The target is an ArnR1-like winged helix-turn-helix domain-containing protein from the PVC group.

Target sequence: MKKATTKDELFLIKLYELAVAKGGPEEEIDRYVIGRAIGQNNHGIDTIIKHLAQANFIKKCSDNCIYLTPHGIKLVEYLREERG

Starting nanobody, numbered sequentially along the chain: QVQLVESGGGLVQAGGSLRLSCAASGSFDFILREGWYRQAPGKQRELVATITILGRIDYADSVKGRFTISRDNAKNTVYLQMNSLKPEDTAVYYCRHIILIGLEIYDYWGQGTQVTVSS

The predicted pose of the binder on its target:
């Protein structure tokens, strides 16, 4: 497993992993499931989501769900393939 | 469509400081990663420092503690603050940007700026 860097990067990578496991990188995932997986409380997750949604890397959906946008998918795929 | 303009190089005595700048201009959606590389005479180009759009910073071991990468998103400019310079830091320094336009990733390099550190 690659060493953790920033909270935002950890969040996006975990979202991608869970989405792919569910059926593809665009799948909707509960935000607090991701938070538990990366060790962030609900407040921390809401802050991360605000930043990433403002940058248009994720979008919110009903019932605490979120999903990667096409730009978000490209970013995560880049980060996973590079050391960065 | 994207231009990188480097500045801040020059001649400096050992122990001195320089600040390099790399300004990006043109039409793009995101700069995913920004970095500085250097190439000394007779050596291969090597990574010095990088920063990703999500804030992950990495340094070459040889510059840790002496160099600091930073960026000003309002100006689309990345900086390299170089302190405690040594003769072995002498090189041409290049900025590199990984840029997302639409859904395509592009790799851009600057022309390079000379840094010379004298004893």
């Amino acid at each position: 497993m690659k060493k953790a860097t920033t909270k935002d990067e950890l969040f996006l990578i975990k979202l991608y992993e869970l989405a792919v496991a569910k059926g593809g990188p665009e799948e909707e995932i509960d935000r607090y499931v991701i938070g538990r997986a990366i060790g962030q409380n609900n407040h921390g997750i809401d802050t991360i989501i605000k930043h990433l949604a403002q940058a248009n890397f994720i979008k919110k959906c009903s019932d605490n769900c979120i999903y990667l946008t096409p730009h978000g998918i490209k970013l995560v795929e880049y980060l996973r393939e590079e050391r960065g | 469509q994207v231009q990188l303009v480097e500045s801040g190089g020059g001649l400096v005595q050992a122990g001195g400081s320089l600040r390099l700048s790399c300004a990006a201009s043109g039409s793009f959606d995101f700069i995913l990663r920004e970095g500085w590389y250097r190439q000394a005479p007779g050596k291969q180009r090597e990574l010095v420092a990088t920063i990703t759009i999500l804030g992950r910073i990495d340094y070459a071991d040889s510059v840790k503690g002496r160099f600091t990468i930073s960026r000003d998103n309002a100006k689309n400019t990345v900086y390299l603050q170089m302190n405690s310079l040594k003769p072995e830091d002498t090189a041409v320094y290049y900025c590199r940007h990984i840029i997302l336009i639409g859904l395509e990733i592009y790799d851009y390099w600057g022309q390079g700026t000379q840094v010379t550190v004298s004893s």

All structures here are computed rather than measured, as is every verdict on whether a change strengthens binding, weakens it or leaves it alone.

The first mutant has phenylalanine in place of Leu32 in CDR1 and aspartate in place of Leu100 in CDR3. With both present, the target is predicted to be engaged better than by the starting nanobody. Leu32 rests only on the target's Tyr78, whereas the larger ring also reaches Lys74 and Leu75 on the same helix. Asp100 trades packing against the target's His71 and Lys74 for a hydrogen bond to His71, and the binder's Gly102 loses its backbone bond to that histidine. Fuller coverage of the helix and the new polar contact could both help, but I can't separate them. The double mutant becomes the current lead.

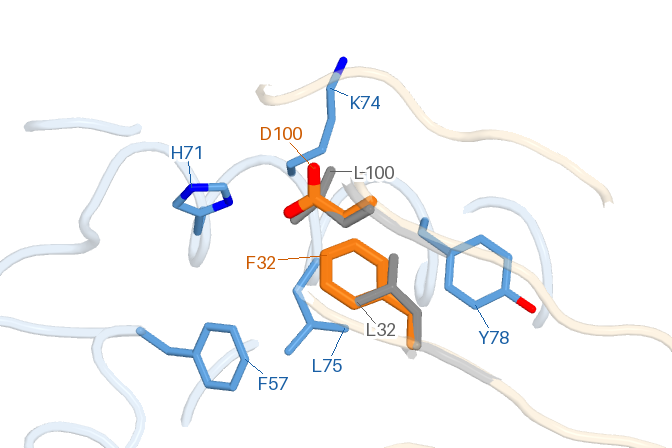
Phenylalanine in place of Leu32 and aspartate in place of Leu100, with old side chains gray, new ones orange, and the target's Phe57, His71, Lys74, Leu75 and Tyr78 blue. Here and below, any dashes link polar atoms that lie close in one sampled model; only those that persist from model to model count as bonds in the text.

My read on histidine in place of Asp29, in CDR1, is a probable loss in predicted affinity. Either side chain lies against the target's His71, and the mutant even adds a hydrogen bond from the binder's Thr52 to the target's Glu9. The contacts don't explain the loss, and Asp29 stays.

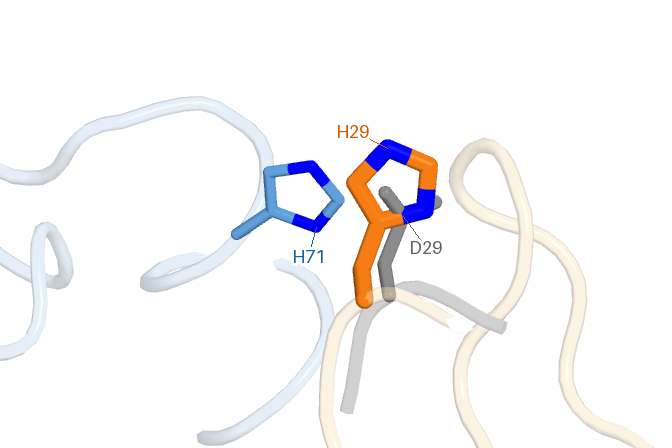
Histidine in place of Asp29, beside the target's His71.

Arginine in place of Leu54, in CDR2, comes out as a large predicted impairment. Leu54 makes a backbone hydrogen bond to the target's Thr6 and nestles among Asp8, Glu9, Phe57 and Leu75. The acidic neighbours might seem to invite arginine, but the mutant cannot be placed reliably on the target. I suspect the site needs a compact hydrocarbon against Phe57 and Leu75 more than it needs a countercharge.

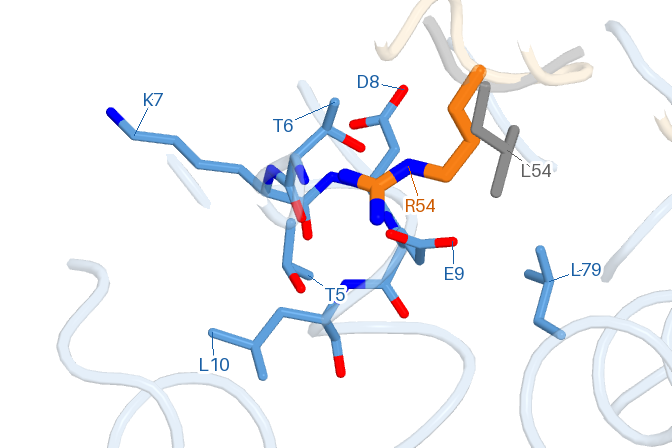
Arginine in place of Leu54, overlaid on the lead's pose near the target's Thr6, Asp8, Glu9 and Leu79.

Applied together, glutamate in place of Phe30 in CDR1 and tyrosine in place of Leu103 in CDR3 are predicted to be very detrimental to binding. In the lead, Phe30 lies against the target's Phe57 and His71, while Leu103 covers the target's Pro70 and His71 and hydrogen-bonds through its backbone to Lys74. The mutant gives no trustworthy complex. A charge against an aromatic surface could be costly, as could extra bulk at 103, but neither change is isolated.

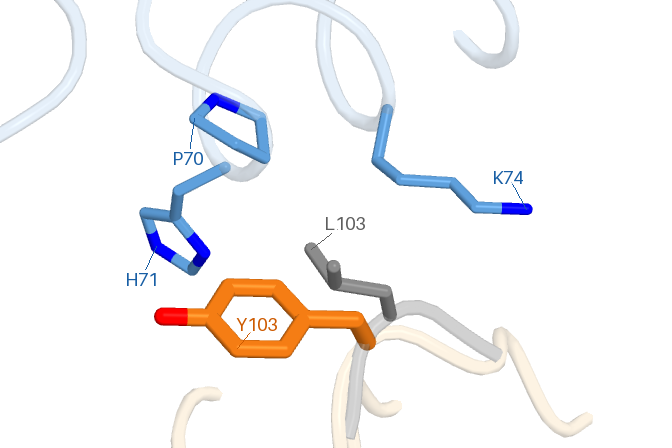
Tyrosine in place of Leu103, with the target's Pro70, His71 and Lys74.

With valine in place of Ile98 in CDR3, the modelled binder engages the target about as well as the current lead does. Both branched side chains touch the target's Tyr78, so isoleucine's extra carbon seems to add little. The lead keeps Ile98.

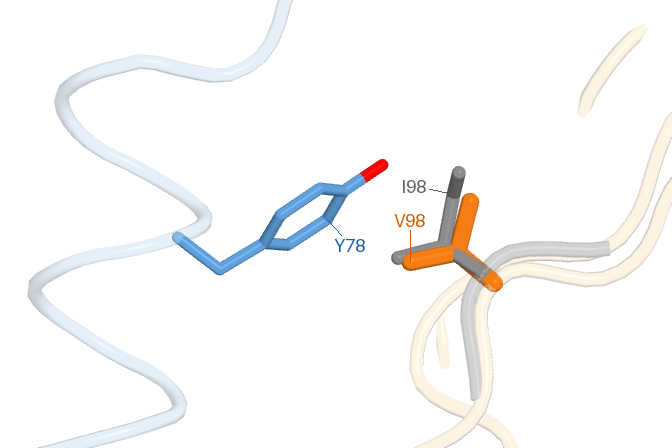
Valine in place of Ile98, next to the target's Tyr78.

For tryptophan in place of Phe32, I read the prediction as a large loss in affinity. The indole still meets the target's Lys74, Leu75 and Tyr78, but contacts around it shift. The binder's Arg33 stops packing against the target's Tyr78, and the binder's Ile105 leaves Lys74, although Phe30 picks up the target's Ala55. The bigger ring may fit only at its neighbours' expense.

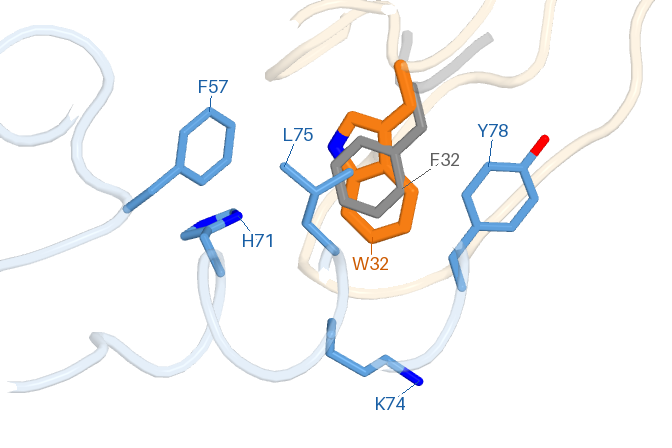
Tryptophan in place of Phe32, among the target's Phe57, His71, Lys74, Leu75 and Tyr78.

Glutamate in place of Arg56, in CDR2, is a severe impairment by the computation. The arginine runs along the target's Lys3 and Ala4 and forms a salt bridge with Glu9, though it also sits near the positive Lys3 and Arg83. After the reversal, no dependable binding arrangement emerges. Presumably, losing the bridge and facing Glu9 with another acid outweighs any relief from those positive neighbours.

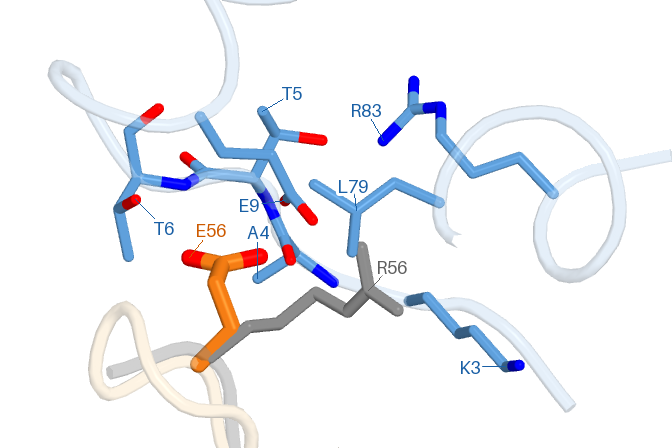
Glutamate in place of Arg56, overlaid on the lead's pose near the target's Lys3, Ala4, Glu9 and Arg83.

Lysine in place of Phe30, combined with tyrosine in place of Leu54, is predicted to harm binding badly. Both original side chains touch the target's Phe57, and the mutant's position is too uncertain to read new contacts. A charge at one site and a bulky phenol at the other could each spoil that hydrophobic patch, so I can't assign the blame.

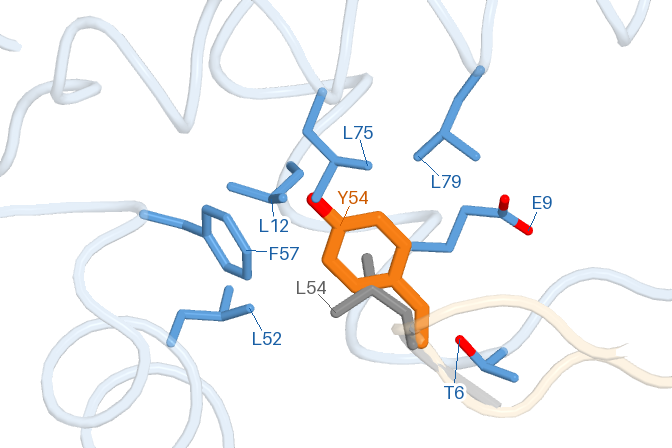
Tyrosine in place of Leu54, overlaid on the lead's pose among the target's Glu9, Leu12, Phe57 and Leu75.

With arginine in place of Tyr59 in CDR2 and tryptophan in place of Leu103, the target is expected to be engaged less well than by the current lead. Tyr59 only grazes the target's Met1, and the arginine finds no lasting partner. Trp103 still covers the target's Pro70 and His71 but loses the backbone bond to Lys74, which may be part of the cost. Meanwhile, the target's Glu82 gains a salt bridge with the binder's Arg56 but comes close to the binder's acidic Asp58. Neither change is kept.

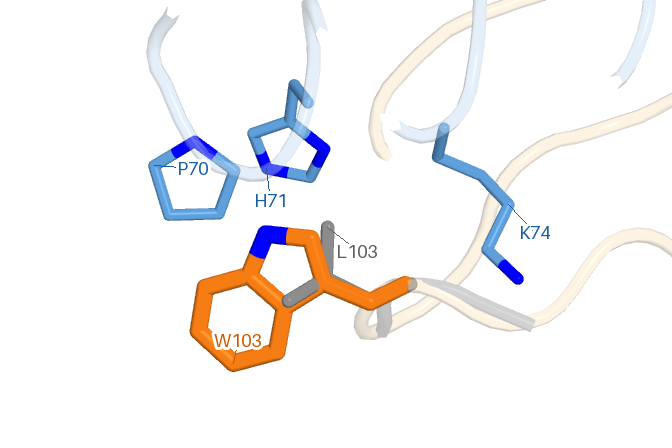
Tryptophan in place of Leu103, beside the target's Pro70, His71 and Lys74.

My read on glutamate in place of Arg33, in CDR1, is a probable gain in predicted affinity. Both residues pack against the target's Tyr78 and hydrogen-bond to it. The change gives up a salt bridge with the target's Glu82, but also removes a positive charge from beside its Lys3. Relief of repulsion near the lysine-rich N-terminus may matter more than the bridge. This mutant becomes the current lead.

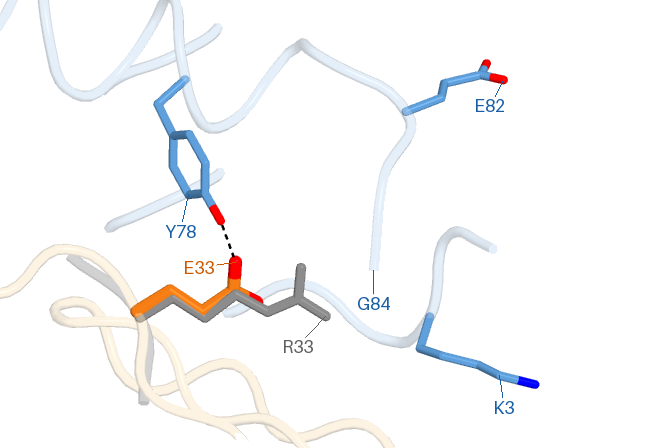
Glutamate in place of Arg33, with the target's Lys3, Tyr78 and Glu82.

Isoleucine in place of Phe32 is modelled as a major impairment. In this lead, the ring spans the target's Phe57, Lys74, Leu75 and Tyr78. Isoleucine holds only Leu75 and Tyr78, and the binder's Leu54 also loses touch with Phe57. Hydrophobicity alone seems insufficient without the reach of a flat ring.

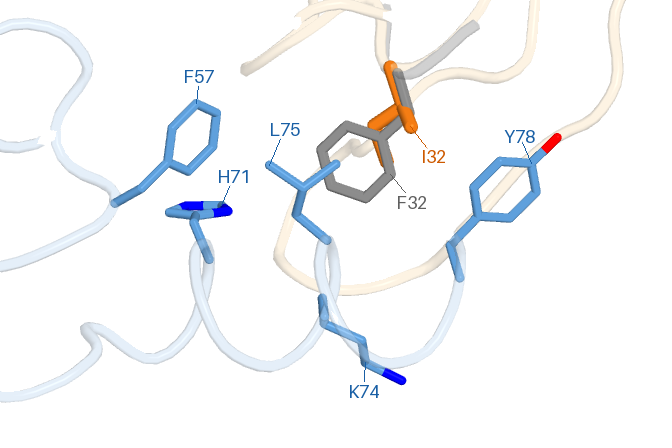
Isoleucine in place of Phe32, among the target's Phe57, Lys74, Leu75 and Tyr78.

In this binder, lysine in place of Leu103 is predicted to be strongly detrimental. Packing on the target's Pro70 and His71 disappears along with this residue's backbone bond to Lys74, which the new lysine merely brushes. The target's Lys74 instead makes a salt bridge with the binder's Asp100 and a hydrogen bond to the Gly102 backbone. These polar contacts apparently cannot replace what leucine provides.

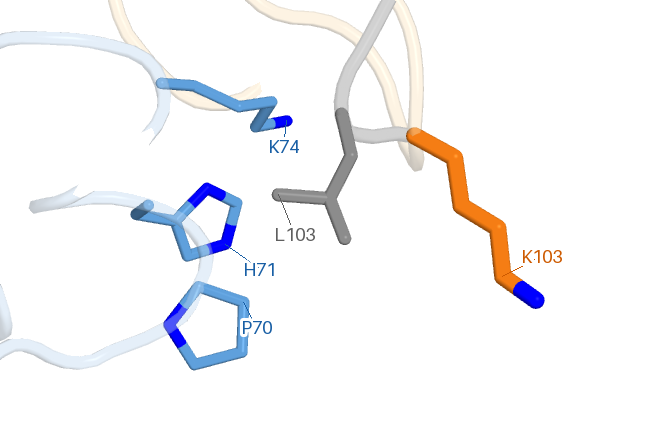
Lysine in place of Leu103, near the target's Pro70, His71 and Lys74.

With glutamine in place of Leu54 and lysine in place of Leu103, predicted engagement is far poorer than for the current lead. Two leucines that cover nonpolar target surface become polar, and the model settles on no convincing complex. Lys103 is already very damaging alone, so this says little about glutamine itself.

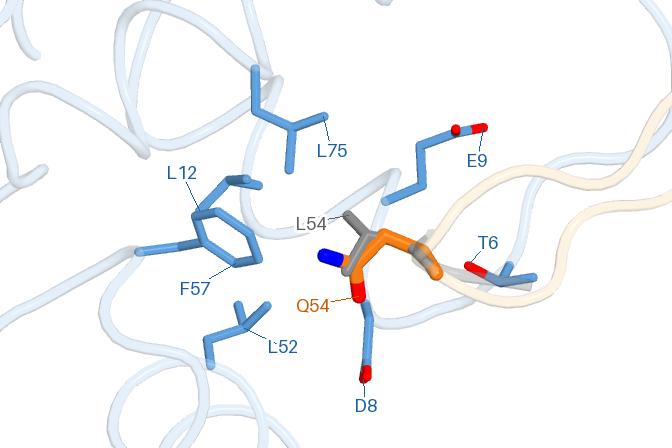
Glutamine in place of Leu54, overlaid on the lead's pose among the target's Thr6, Asp8, Glu9, Phe57 and Leu75.

For threonine in place of Phe32, my reading is a steep drop in expected affinity. There is no reliable placement from which to read contacts. A small, partly polar side chain probably leaves bare much of the surface that phenylalanine covers between the target's Phe57 and Tyr78.

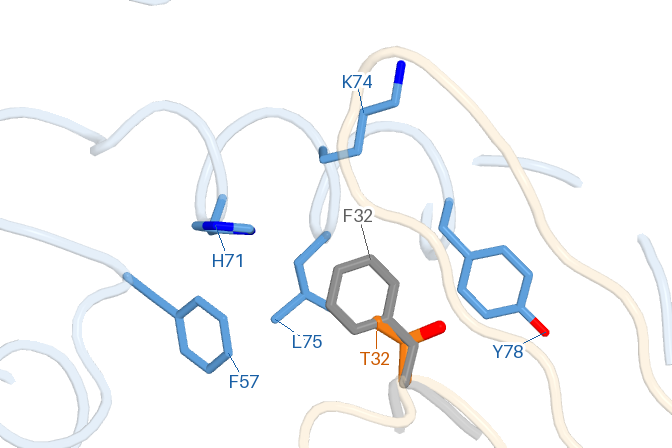
Threonine in place of Phe32, overlaid on the lead's pose beside the target's Phe57, Lys74, Leu75 and Tyr78.

Tryptophan in place of Leu103, now on its own, is a large predicted impairment. As before, it keeps the target's Pro70 and His71 but loses the backbone hydrogen bond to Lys74. I infer that the bulky ring shifts the loop out of bonding position. Leu103 stays.

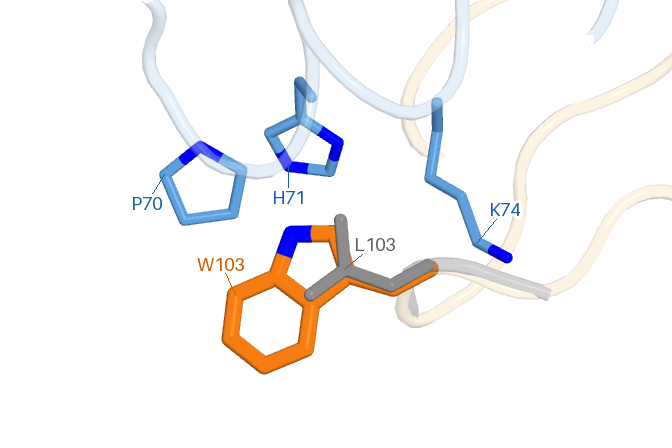
Tryptophan in place of Leu103 as a single change, with the target's Pro70, His71 and Lys74.

Applied to the lead, histidine in place of Phe30 is predicted to benefit binding. The imidazole preserves the packing against the target's Phe57 and His71 and adds a hydrogen bond to the backbone of its Ala55, though the binder's Leu54 slips away from Phe57. A ring that can both pack and hydrogen-bond seems well suited to this spot. This mutant becomes the current lead.

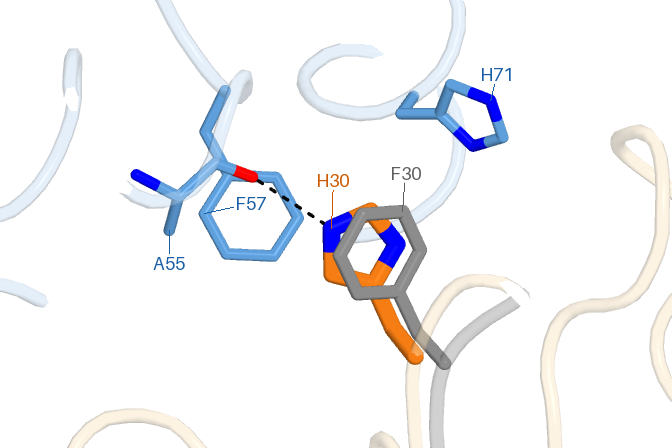
Histidine in place of Phe30, with the target's Ala55, Phe57 and His71.

With proline in place of Leu54, the target is predicted to be engaged far worse than by the current lead. Leucine here contacts the target's Asp8, Glu9, Leu12 and Leu75 and makes its backbone bond to Thr6. Proline retains only Asp8 and Glu9. That fits its chemistry, since it has no backbone NH to donate and its short ring is unlikely to reach the two target leucines.

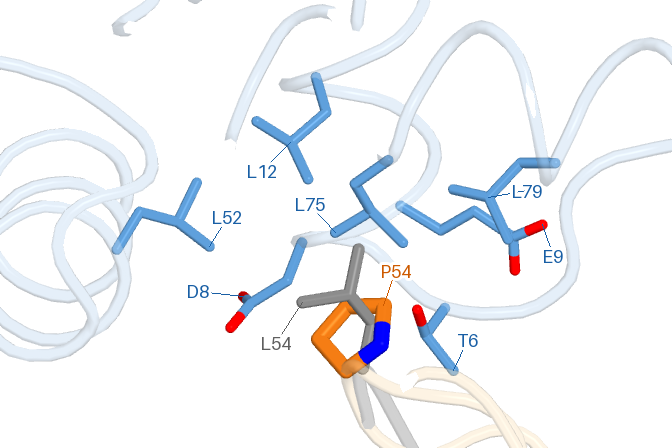
Proline in place of Leu54, among the target's Thr6, Asp8, Glu9, Leu12 and Leu75.

The best design overall carries His30, Phe32, Glu33 and Asp100. It is predicted to bind far better than the starting nanobody, and its interface is modelled with confidence.

Final sequence: QVQLVESGGGLVQAGGSLRLSCAASGSFDHIFEEGWYRQAPGKQRELVATITILGRIDYADSVKGRFTISRDNAKNTVYLQMNSLKPEDTAVYYCRHIIDIGLEIYDYWGQGTQVTVSS

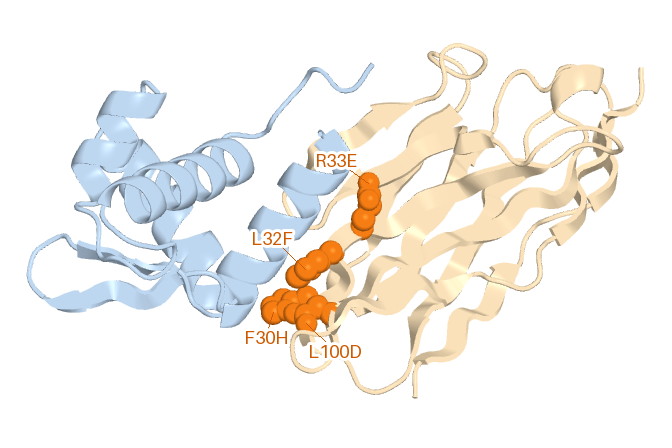
The final complex, with the target pale blue, the binder pale orange and the side chains that differ from the start as orange spheres.

The predictions favor a binder that covers the target's Phe57 and the helical face from Pro70 to Tyr78 with closely sized side chains. At binder position 32 that means phenylalanine, as isoleucine and threonine appear too small and tryptophan too large. Position 30 does best with histidine, a ring that also bonds to the target's backbone. Leucine is preferred at 54 and 103, where it combines nonpolar packing with backbone hydrogen bonds to the target's Thr6 and Lys74, respectively. Position 98 accepts either isoleucine or valine.

Around that core, the models prefer glutamate over arginine at 33, where it holds the target's Tyr78 and, in the final complex, forms a salt bridge with its Lys2 despite the nearby Glu82. They prefer the reverse at 56, whose arginine ends up hydrogen-bonded to the backbone of the target's Lys2 and Ala4. Beside the target's His71, aspartate fares better than histidine at 29 and is compatible at 100, though its separate contribution there is untested. The things to avoid are charge or extra bulk in place of the two leucines, proline at 54, an acid at 56, and new polar contacts bought at the price of good packing.